# Refining a minibinder against an HPr domain-containing protein

The target is an HPr domain-containing protein from Spirochaetota.

Target sequence: MVKGTARVTNTKGIHARPSAEIALFAKSVKSTIVLNYDGKTSNPINVLQTIVLEMFEGSEIEIVVTGEDEVEVLEKMKMLISKKYDFA

Starting binder: PLRSRYIIVLINPGDIREAVDRAREELEDQLDEDNVDAVIDAASEVVDDLDEDDSGEIIELDDFEGVDAYVIKEDGEIFLLVEIEYDDDEDDDN

Here is the predicted structure of the unmutated complex.
């Protein structure tokens, strides 16, 4: 099990499009991923759970990964959460 | 600044026509009529294909002006997710 944090930098936050990209990645790995924010928890495989976290620009998200590839998955999740999806 | 509003409508696989009617009523309050018709038509086509086997699938619908829409199948249920983007700078209160 590894833990890390990432800050949301996308201007519109982690809305539907970013959540869908994160879910596709989460479905492709064998590790279990948990996102924690503001006392709420989501499994990022679930797009709707992720959207209801309401991760706005500047949100700090705790990422917990458990599995054989947990270190690589944690690093990728940090990147996906901090990625800019909207350039305007 | 830009903000997003979400409309989430449960589309029950066993009663798709009634689910579409409910989705139309909820969307008509939030979207232009042209966008409502386009989203419903696109969602209906995708849902018909999904009804056969897919689980845990996310399908982005065609591009709509100012609206992003998705069909999401999760735990045997199908959802229409509509994201509406609006500019918080327009303030009619002032």

All structures and binding effects described here come from computation, not experiment.

## L to W at position 2, G to E at 56, L to V at 81, E to Y at 83

In the starting binder, our first baseline, strand residues L2, L81 and E83 touch target K12, I51 and H15, respectively. The backbone of loop residue G56 hydrogen-bonds to target K27.

Together, the substitutions are predicted to impair binding. The design has no reliable placement on the target, so its contacts cannot explain why.

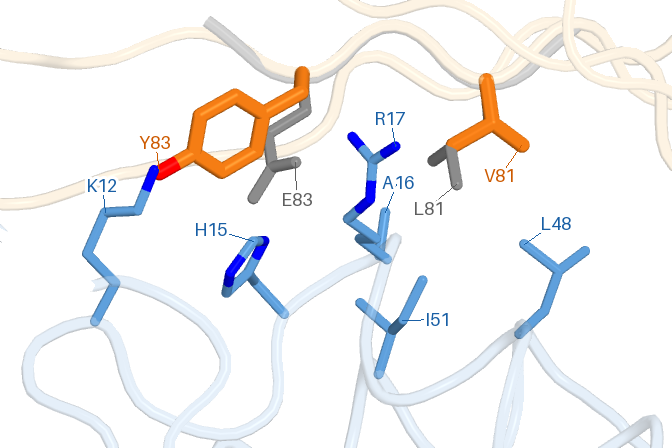
E to Y at position 83 and L to V at 81, overlaid on the baseline pose near target H15 and I51, with old side chains gray, new ones orange and target residues blue. Throughout, dashed lines are the polar contacts of just the one model drawn; the discussion ignores those that don't recur across predictions.

## G to I at position 56, I to L at 58

Binder G56 meets target K27 through its backbone, while I58, on the second strand, rests against target A20.

This design is expected to be a stronger binder and becomes the baseline. I56 packs against target A23 and K27, and L58 spans target A16 and A20. The backbone hydrogen bond to K27 now comes from binder D54, and binder E74 gains one to the backbone of target L48. The pair probably helps by covering more of the helix's small, nonpolar alanines.

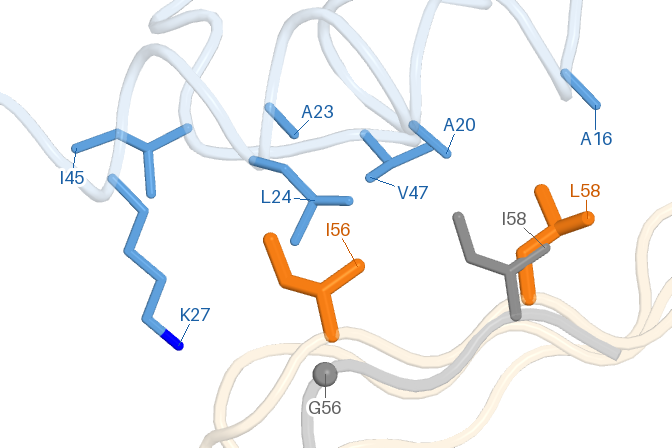
I to L at position 58 and G to I at 56, beside target A16, A20, A23 and K27.

## L to I at position 81, E to I at 83

On the binder's fourth strand, L81 grazes target A16 and I51, and E83 lies against target H15.

The two isoleucines are predicted to impair binding severely, and no dependable pose emerges. Isoleucine generally suits strands, but it may be a poor replacement for a carboxylate beside histidine.

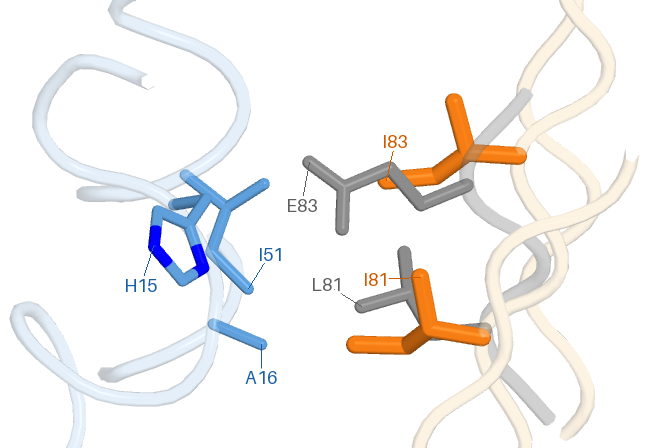
L to I at position 81 and E to I at 83, near target H15, A16 and I51.

## Y to M at position 70, E to G at 83

Binder Y70, on the third strand, covers target A16, next to where E83 meets target H15.

A much weaker binder is expected, and its position on the target is uncertain. Losing both an aromatic ring and a whole side chain could leave this patch uncovered, and glycine may also loosen the strand.

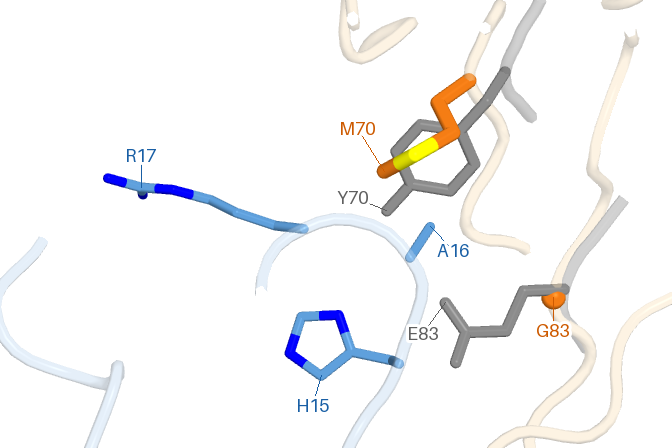
Y to M at position 70 and E to G at 83, with target H15, A16 and R17.

## L to M at position 81, E to H at 83

The baseline's L81 only brushes target A16 and I51, whereas E83 packs against target H15.

This pair is predicted to impair binding sharply, leaving no trustworthy contacts to inspect. Histidine can form hydrogen bonds, so polarity alone may not suffice at position 83, although the methionine could equally be responsible.

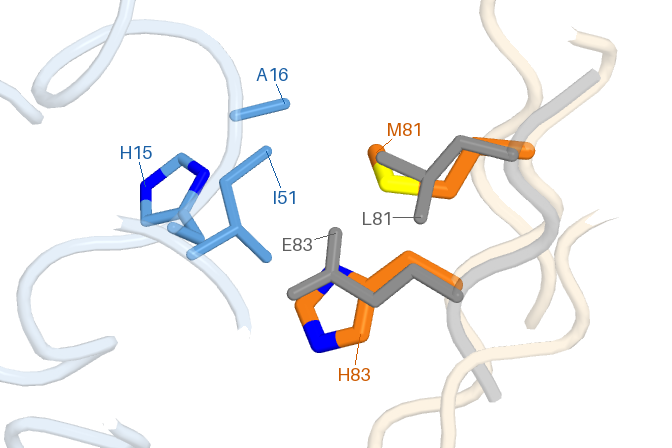
L to M at position 81 and E to H at 83, beside target H15, A16 and I51.

## S to A at position 55, I to Y at 56, I to V at 72, E to P at 83

In the binder's loop, S55 skims target K27 and I56 contacts target A23 and K27. On the strands, I72 meets target V47 and E83 meets target H15.

The design is expected to bind far more weakly, and its pose is unresolved. Proline is a plausible culprit because it disrupts strand hydrogen bonding, but its effect is not isolated.

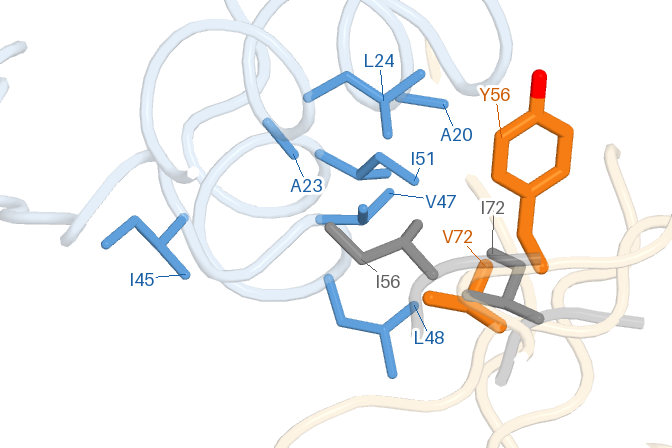
I to Y at position 56 and I to V at 72, overlaid on the baseline pose near target A23, L24 and V47.

## I to V at position 56, F to V at 79, L to F at 81

Binder I56 sits against target A23 and K27. On the fourth strand, F79 covers target L48 and L81 lightly touches target A16 and I51.

These substitutions are predicted to impair binding greatly, with no convincing arrangement of the complex. All three positions stay hydrophobic, which suggests that size and shape matter too.

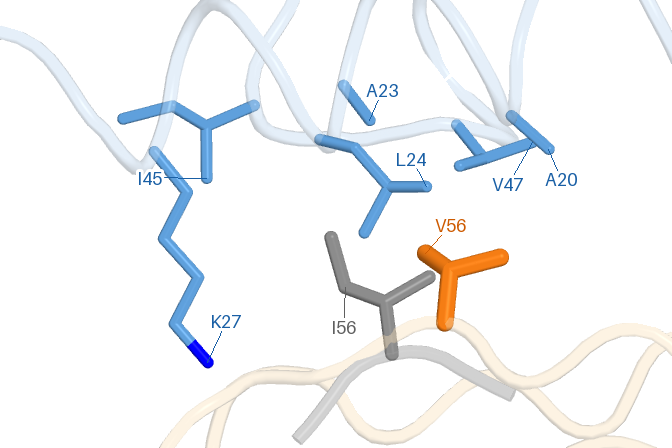
I to V at position 56, facing target A23, L24 and K27.

## Y to V at position 70, E to L at 74

Binder Y70 contacts target A16. Further along the same strand, E74 lies against target N46 and V47 and hydrogen-bonds to the backbone of target V47 and L48.

The result is expected to be a much weaker binder, and it cannot be placed reliably. Leucine's side chain cannot form those hydrogen bonds and valine has less reach than tyrosine, so either may contribute.

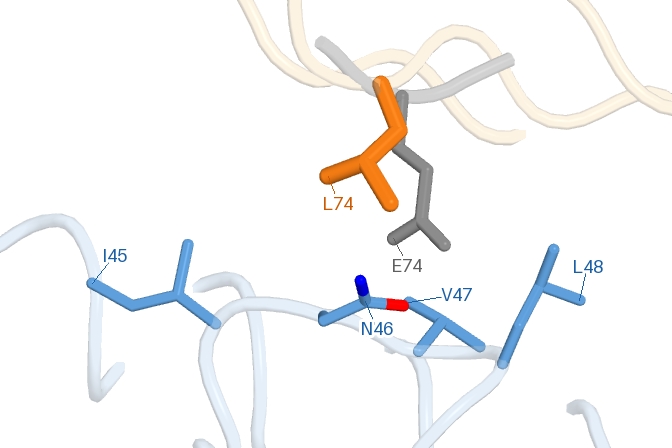
E to L at position 74, beside target N46, V47 and L48.

## I to W at position 8, L to K at 58

Binder I8, on the first strand, touches target L48, while L58 covers target A16 and A20.

The prediction is for greatly impaired binding, without a clear pose. Tryptophan may crowd target L48, and lysine would bring a positive charge to the alanines beside target R17.

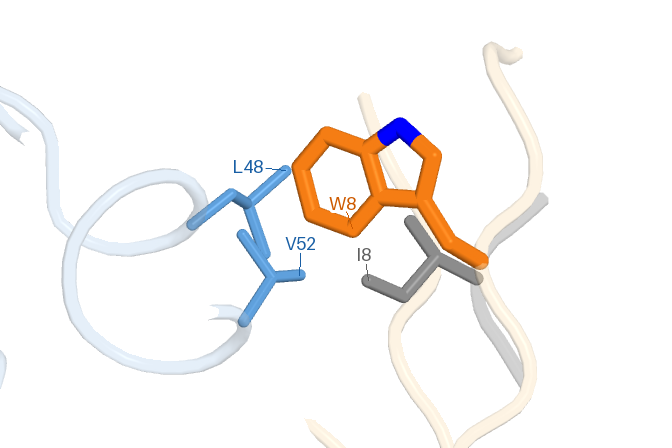
I to W at position 8, overlaid on the baseline pose near target L48 and V52.

## S to N at position 4, Y to M at 6, D to W at 54

On the binder's first strand, S4 grazes target E54 and Y6 rests on target I51. The backbone of loop residue D54 hydrogen-bonds to target K27.

This design is expected to be a weaker binder. N4 brushes target K12 and F56, and M6 contacts target I51 and E54, but W54 makes no lasting contact. Losing the loop's hydrogen bond may outweigh the added packing.

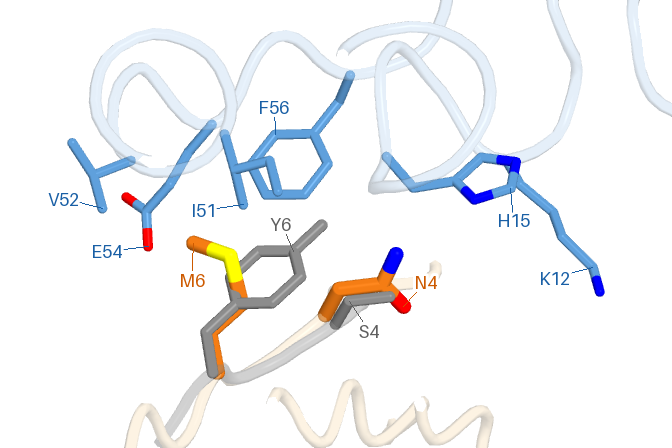
Y to M at position 6 and S to N at 4, with target K12, I51, E54 and F56.

## L to E at position 58, Y to F at 70

Binder L58 and Y70 both touch target A16, and L58 also reaches target A20.

The substitutions are predicted to impair binding, even though E58 forms a salt bridge with target R17 and F70 packs against A16 and R17. Binder E74 loses its hydrogen bond to target L48. The new charge pair probably does not repay the loss of leucine's nonpolar cover.

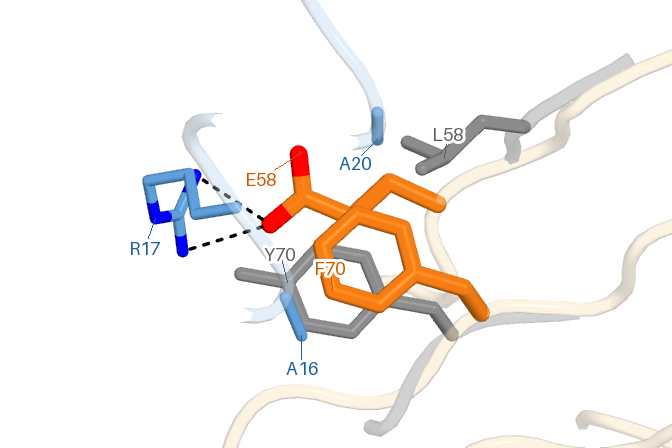
Y to F at position 70 and L to E at 58, near target A16, R17 and A20.

## E to Y at position 74, D to L at 75, F to M at 79

Binder E74 hydrogen-bonds to the backbone of target V47 and L48, loop residue D75 skims target N46, and F79 covers target L48.

Predicted binding is about unchanged, but the binder adopts a different pose. Y74 hydrogen-bonds to the backbone of target I14 and contacts H15, I51 and F56. L75 meets target K12 and F56, while M79 grazes target H15 and A16. One set of contacts seems to be traded for another, and the baseline stays.

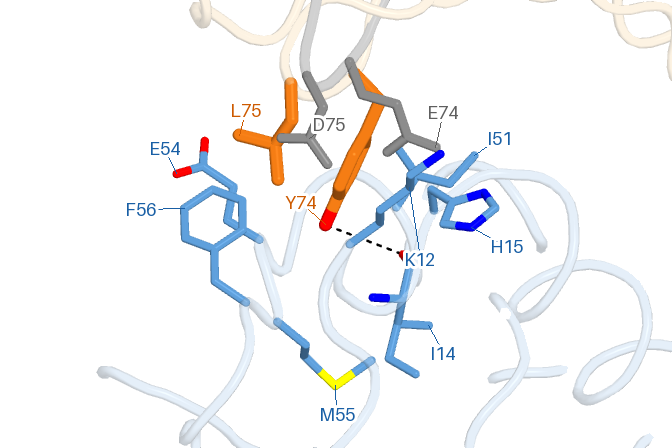
E to Y at position 74 and D to L at 75, with the old binder overlaid on the new pose near target K12, I14, H15 and F56.

## S to F at position 4, E to Q at 74

Binder S4 makes only glancing contact with target E54, while E74 engages the target from N46 to L48.

The pair is predicted to improve binding, and both are carried forward. F4 packs against target K12, and nearby binder P1 and L2 gain contacts with target F56, T11 and K12. Q74 hydrogen-bonds to target N46 and the V47 backbone. The ring may help seat the first strand along lysine's hydrocarbon stem, while glutamine can both donate and accept hydrogen bonds.

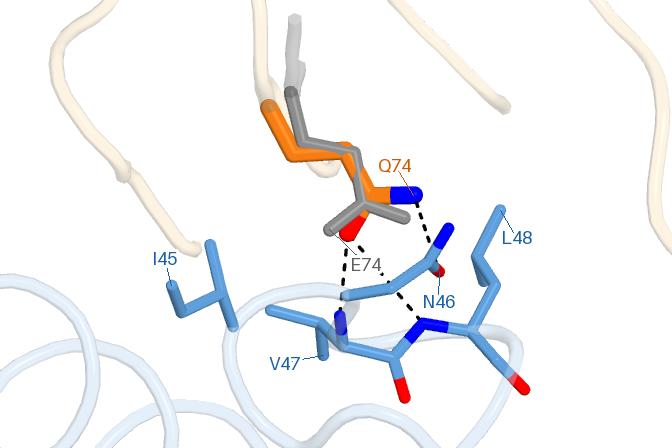
E to Q at position 74, beside target N46, V47 and L48.

## F to M at position 4, L to R at 58

In the new baseline, F4 lies on target K12 and L58 on target A16 and A20.

A weaker binder is expected. M4 only brushes target K12 and E54, R58 finds no steady partner, and binder D54 loses its backbone hydrogen bond to target K27. As with lysine and glutamate, a charged residue at position 58 appears ill suited to the alanine patch.

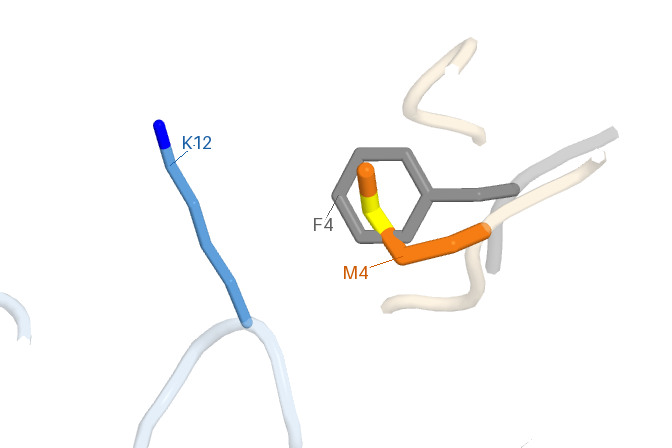
F to M at position 4, next to target K12.

## L to I at position 2, D to E at 68, I to L at 72

Binder L2 contacts target T11 and K12. On the third strand, D68 grazes target K12 and I72 touches target V47.

These conservative substitutions are predicted to improve binding and enter the baseline. I2 keeps the K12 contact, E68 has no stable partner, and L72 reaches both target V47 and L48. Binder F4 and L81 gain packing with target H15 and I51, respectively. A closer hydrophobic fit is the likely reason, though no single substitution can be credited.

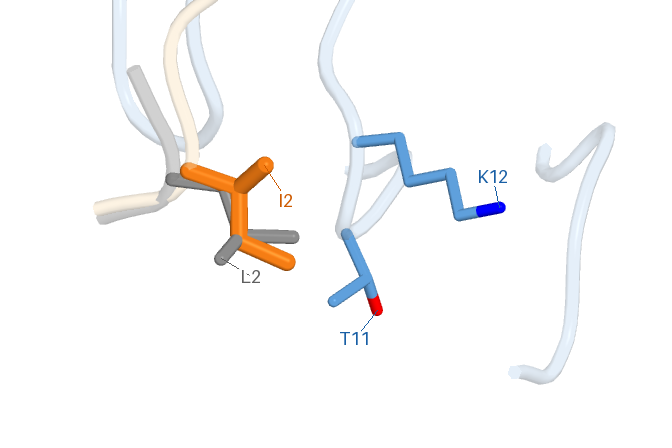
L to I at position 2, near target T11 and K12.

## S to A at position 55, L to E at 72, Q to F at 74

Binder S55 skims target K27, L72 covers target V47 and L48, and Q74 hydrogen-bonds to target N46 and the V47 backbone.

This design is expected to be a far weaker binder. A55 still skims K27, and E72 retains only V47. F74 packs against target K27, I45 and N46, but without hydrogen bonds. Their loss, along with a charge placed against nonpolar residues, probably accounts for the decline.

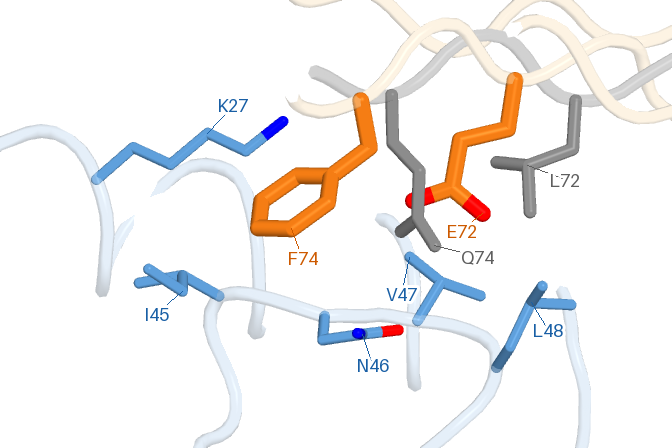
Q to F at position 74 and L to E at 72, with target K27, N46, V47 and L48.

## Y to V at position 6, Y to W at 70

Binder Y6 rests on target I51 and, in this baseline, hydrogen-bonds to the backbone of target A16, a residue that binder Y70 also touches.

Replacing both tyrosines is predicted to impair binding markedly. V6 still meets I51 and W70 still meets A16, but the hydrogen bond disappears, as does a salt bridge between binder D54 and target K27. Shrinking one side chain and enlarging the other may shift how the sheet sits.

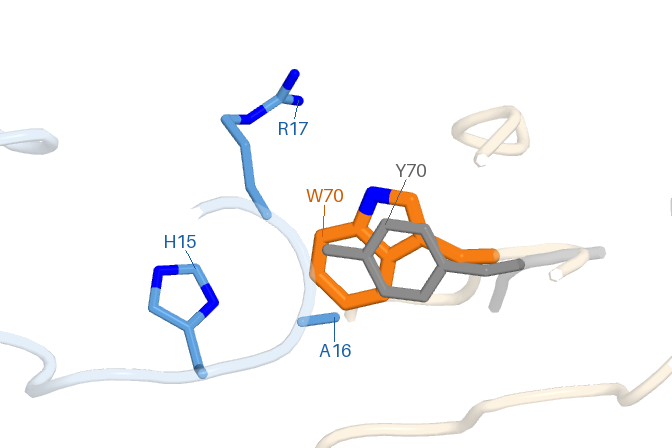
Y to W at position 70, beside target H15, A16 and R17.

## P to M at position 1, F to P at 79

Binder P1 touches target F56, and F79 covers target L48.

Much weaker binding is expected. M1 preserves the F56 contact, but P79 scarcely reaches L48, and binder L81 loses its packing with target I51. The proline is the likelier cause, since it removes a large ring and may distort the fourth strand.

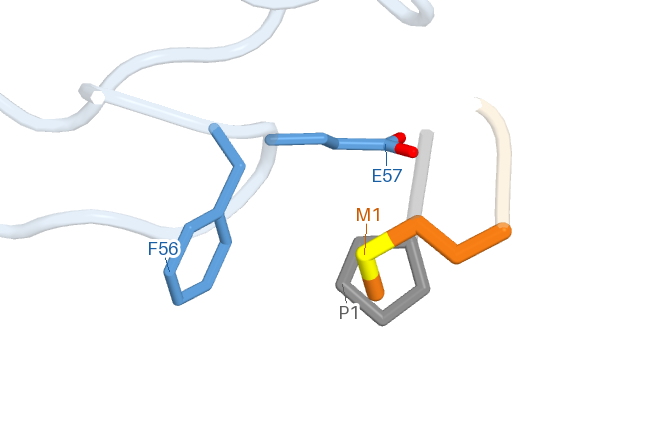
P to M at position 1, near target F56 and E57.

## P to S at position 1, N to V at 12, D to G at 49, D to Q at 75

Binder P1 lies against target F56. N12 on the first strand, D49 in the second helix and loop residue D75 have no consistent target contact.

The combination is predicted to improve binding and is kept. Q75 hydrogen-bonds to target N46, and binder E85 gains a salt bridge with target K12. S1 only grazes target F56 and E57. Glutamine's longer reach may help, while the contacts reveal no role for V12 or G49.

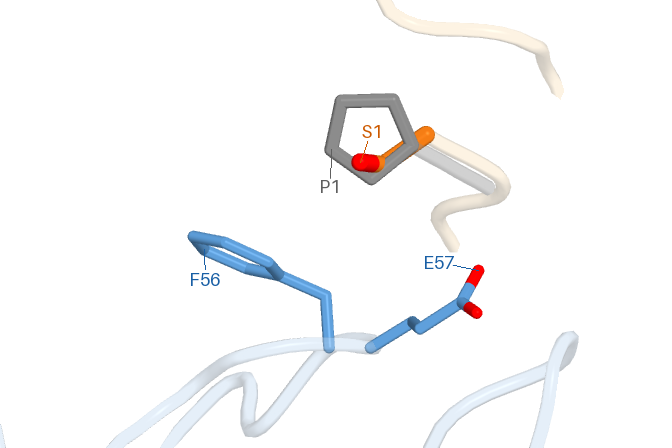
P to S at position 1, near target F56 and E57.

## The resulting binder

That last design is the best overall and is expected to be a far stronger binder than the starting one.

Final sequence: SIRFRYIIVLIVPGDIREAVDRAREELEDQLDEDNVDAVIDAASEVVDGLDEDDSIELIELDDFEGVEAYVLKQQGEIFLLVEIEYDDDEDDDN

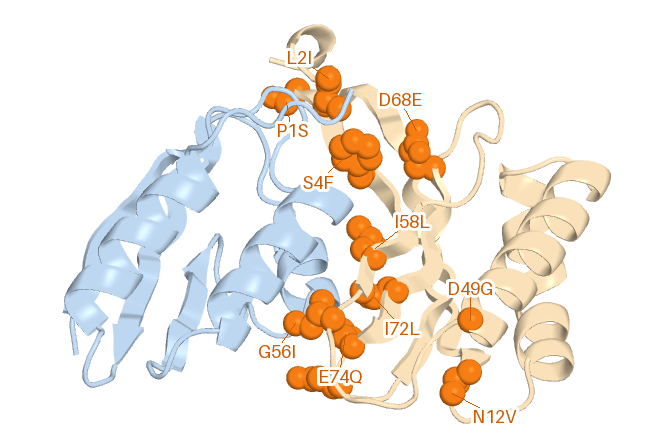
The final complex, with the target pale blue, the binder pale orange and side chains that differ from the start as orange spheres.

## What this target wants from a binder

Because substitutions always come in groups, preferences at single positions are inferences. The predictions favor closely fitted nonpolar side chains over two target patches. Binder I56, L58 and Y70 cover the helix face from target A16 to K27, while binder Y6, I8, L72, F79 and L81 cover target V47, L48 and I51. An aromatic ring at binder position 4 adds packing against target K12 and H15.

Around these patches, the predictions favor polar partners. Glutamines at binder positions 74 and 75 hydrogen-bond to target N46, and acidic D54, E60 and E85 pair with target K27, R17 and K12, respectively. Binder E83, which meets target H15 and the A16 backbone, is worth keeping, as every design replacing it is predicted to bind more weakly.

The predictions disfavor charges at binder positions 58 and 72, nonpolar residues at 74 in this pose, tryptophan at 8 or 70, smaller replacements for the rings at 6, 70 and 79, and proline or glycine in the fourth strand.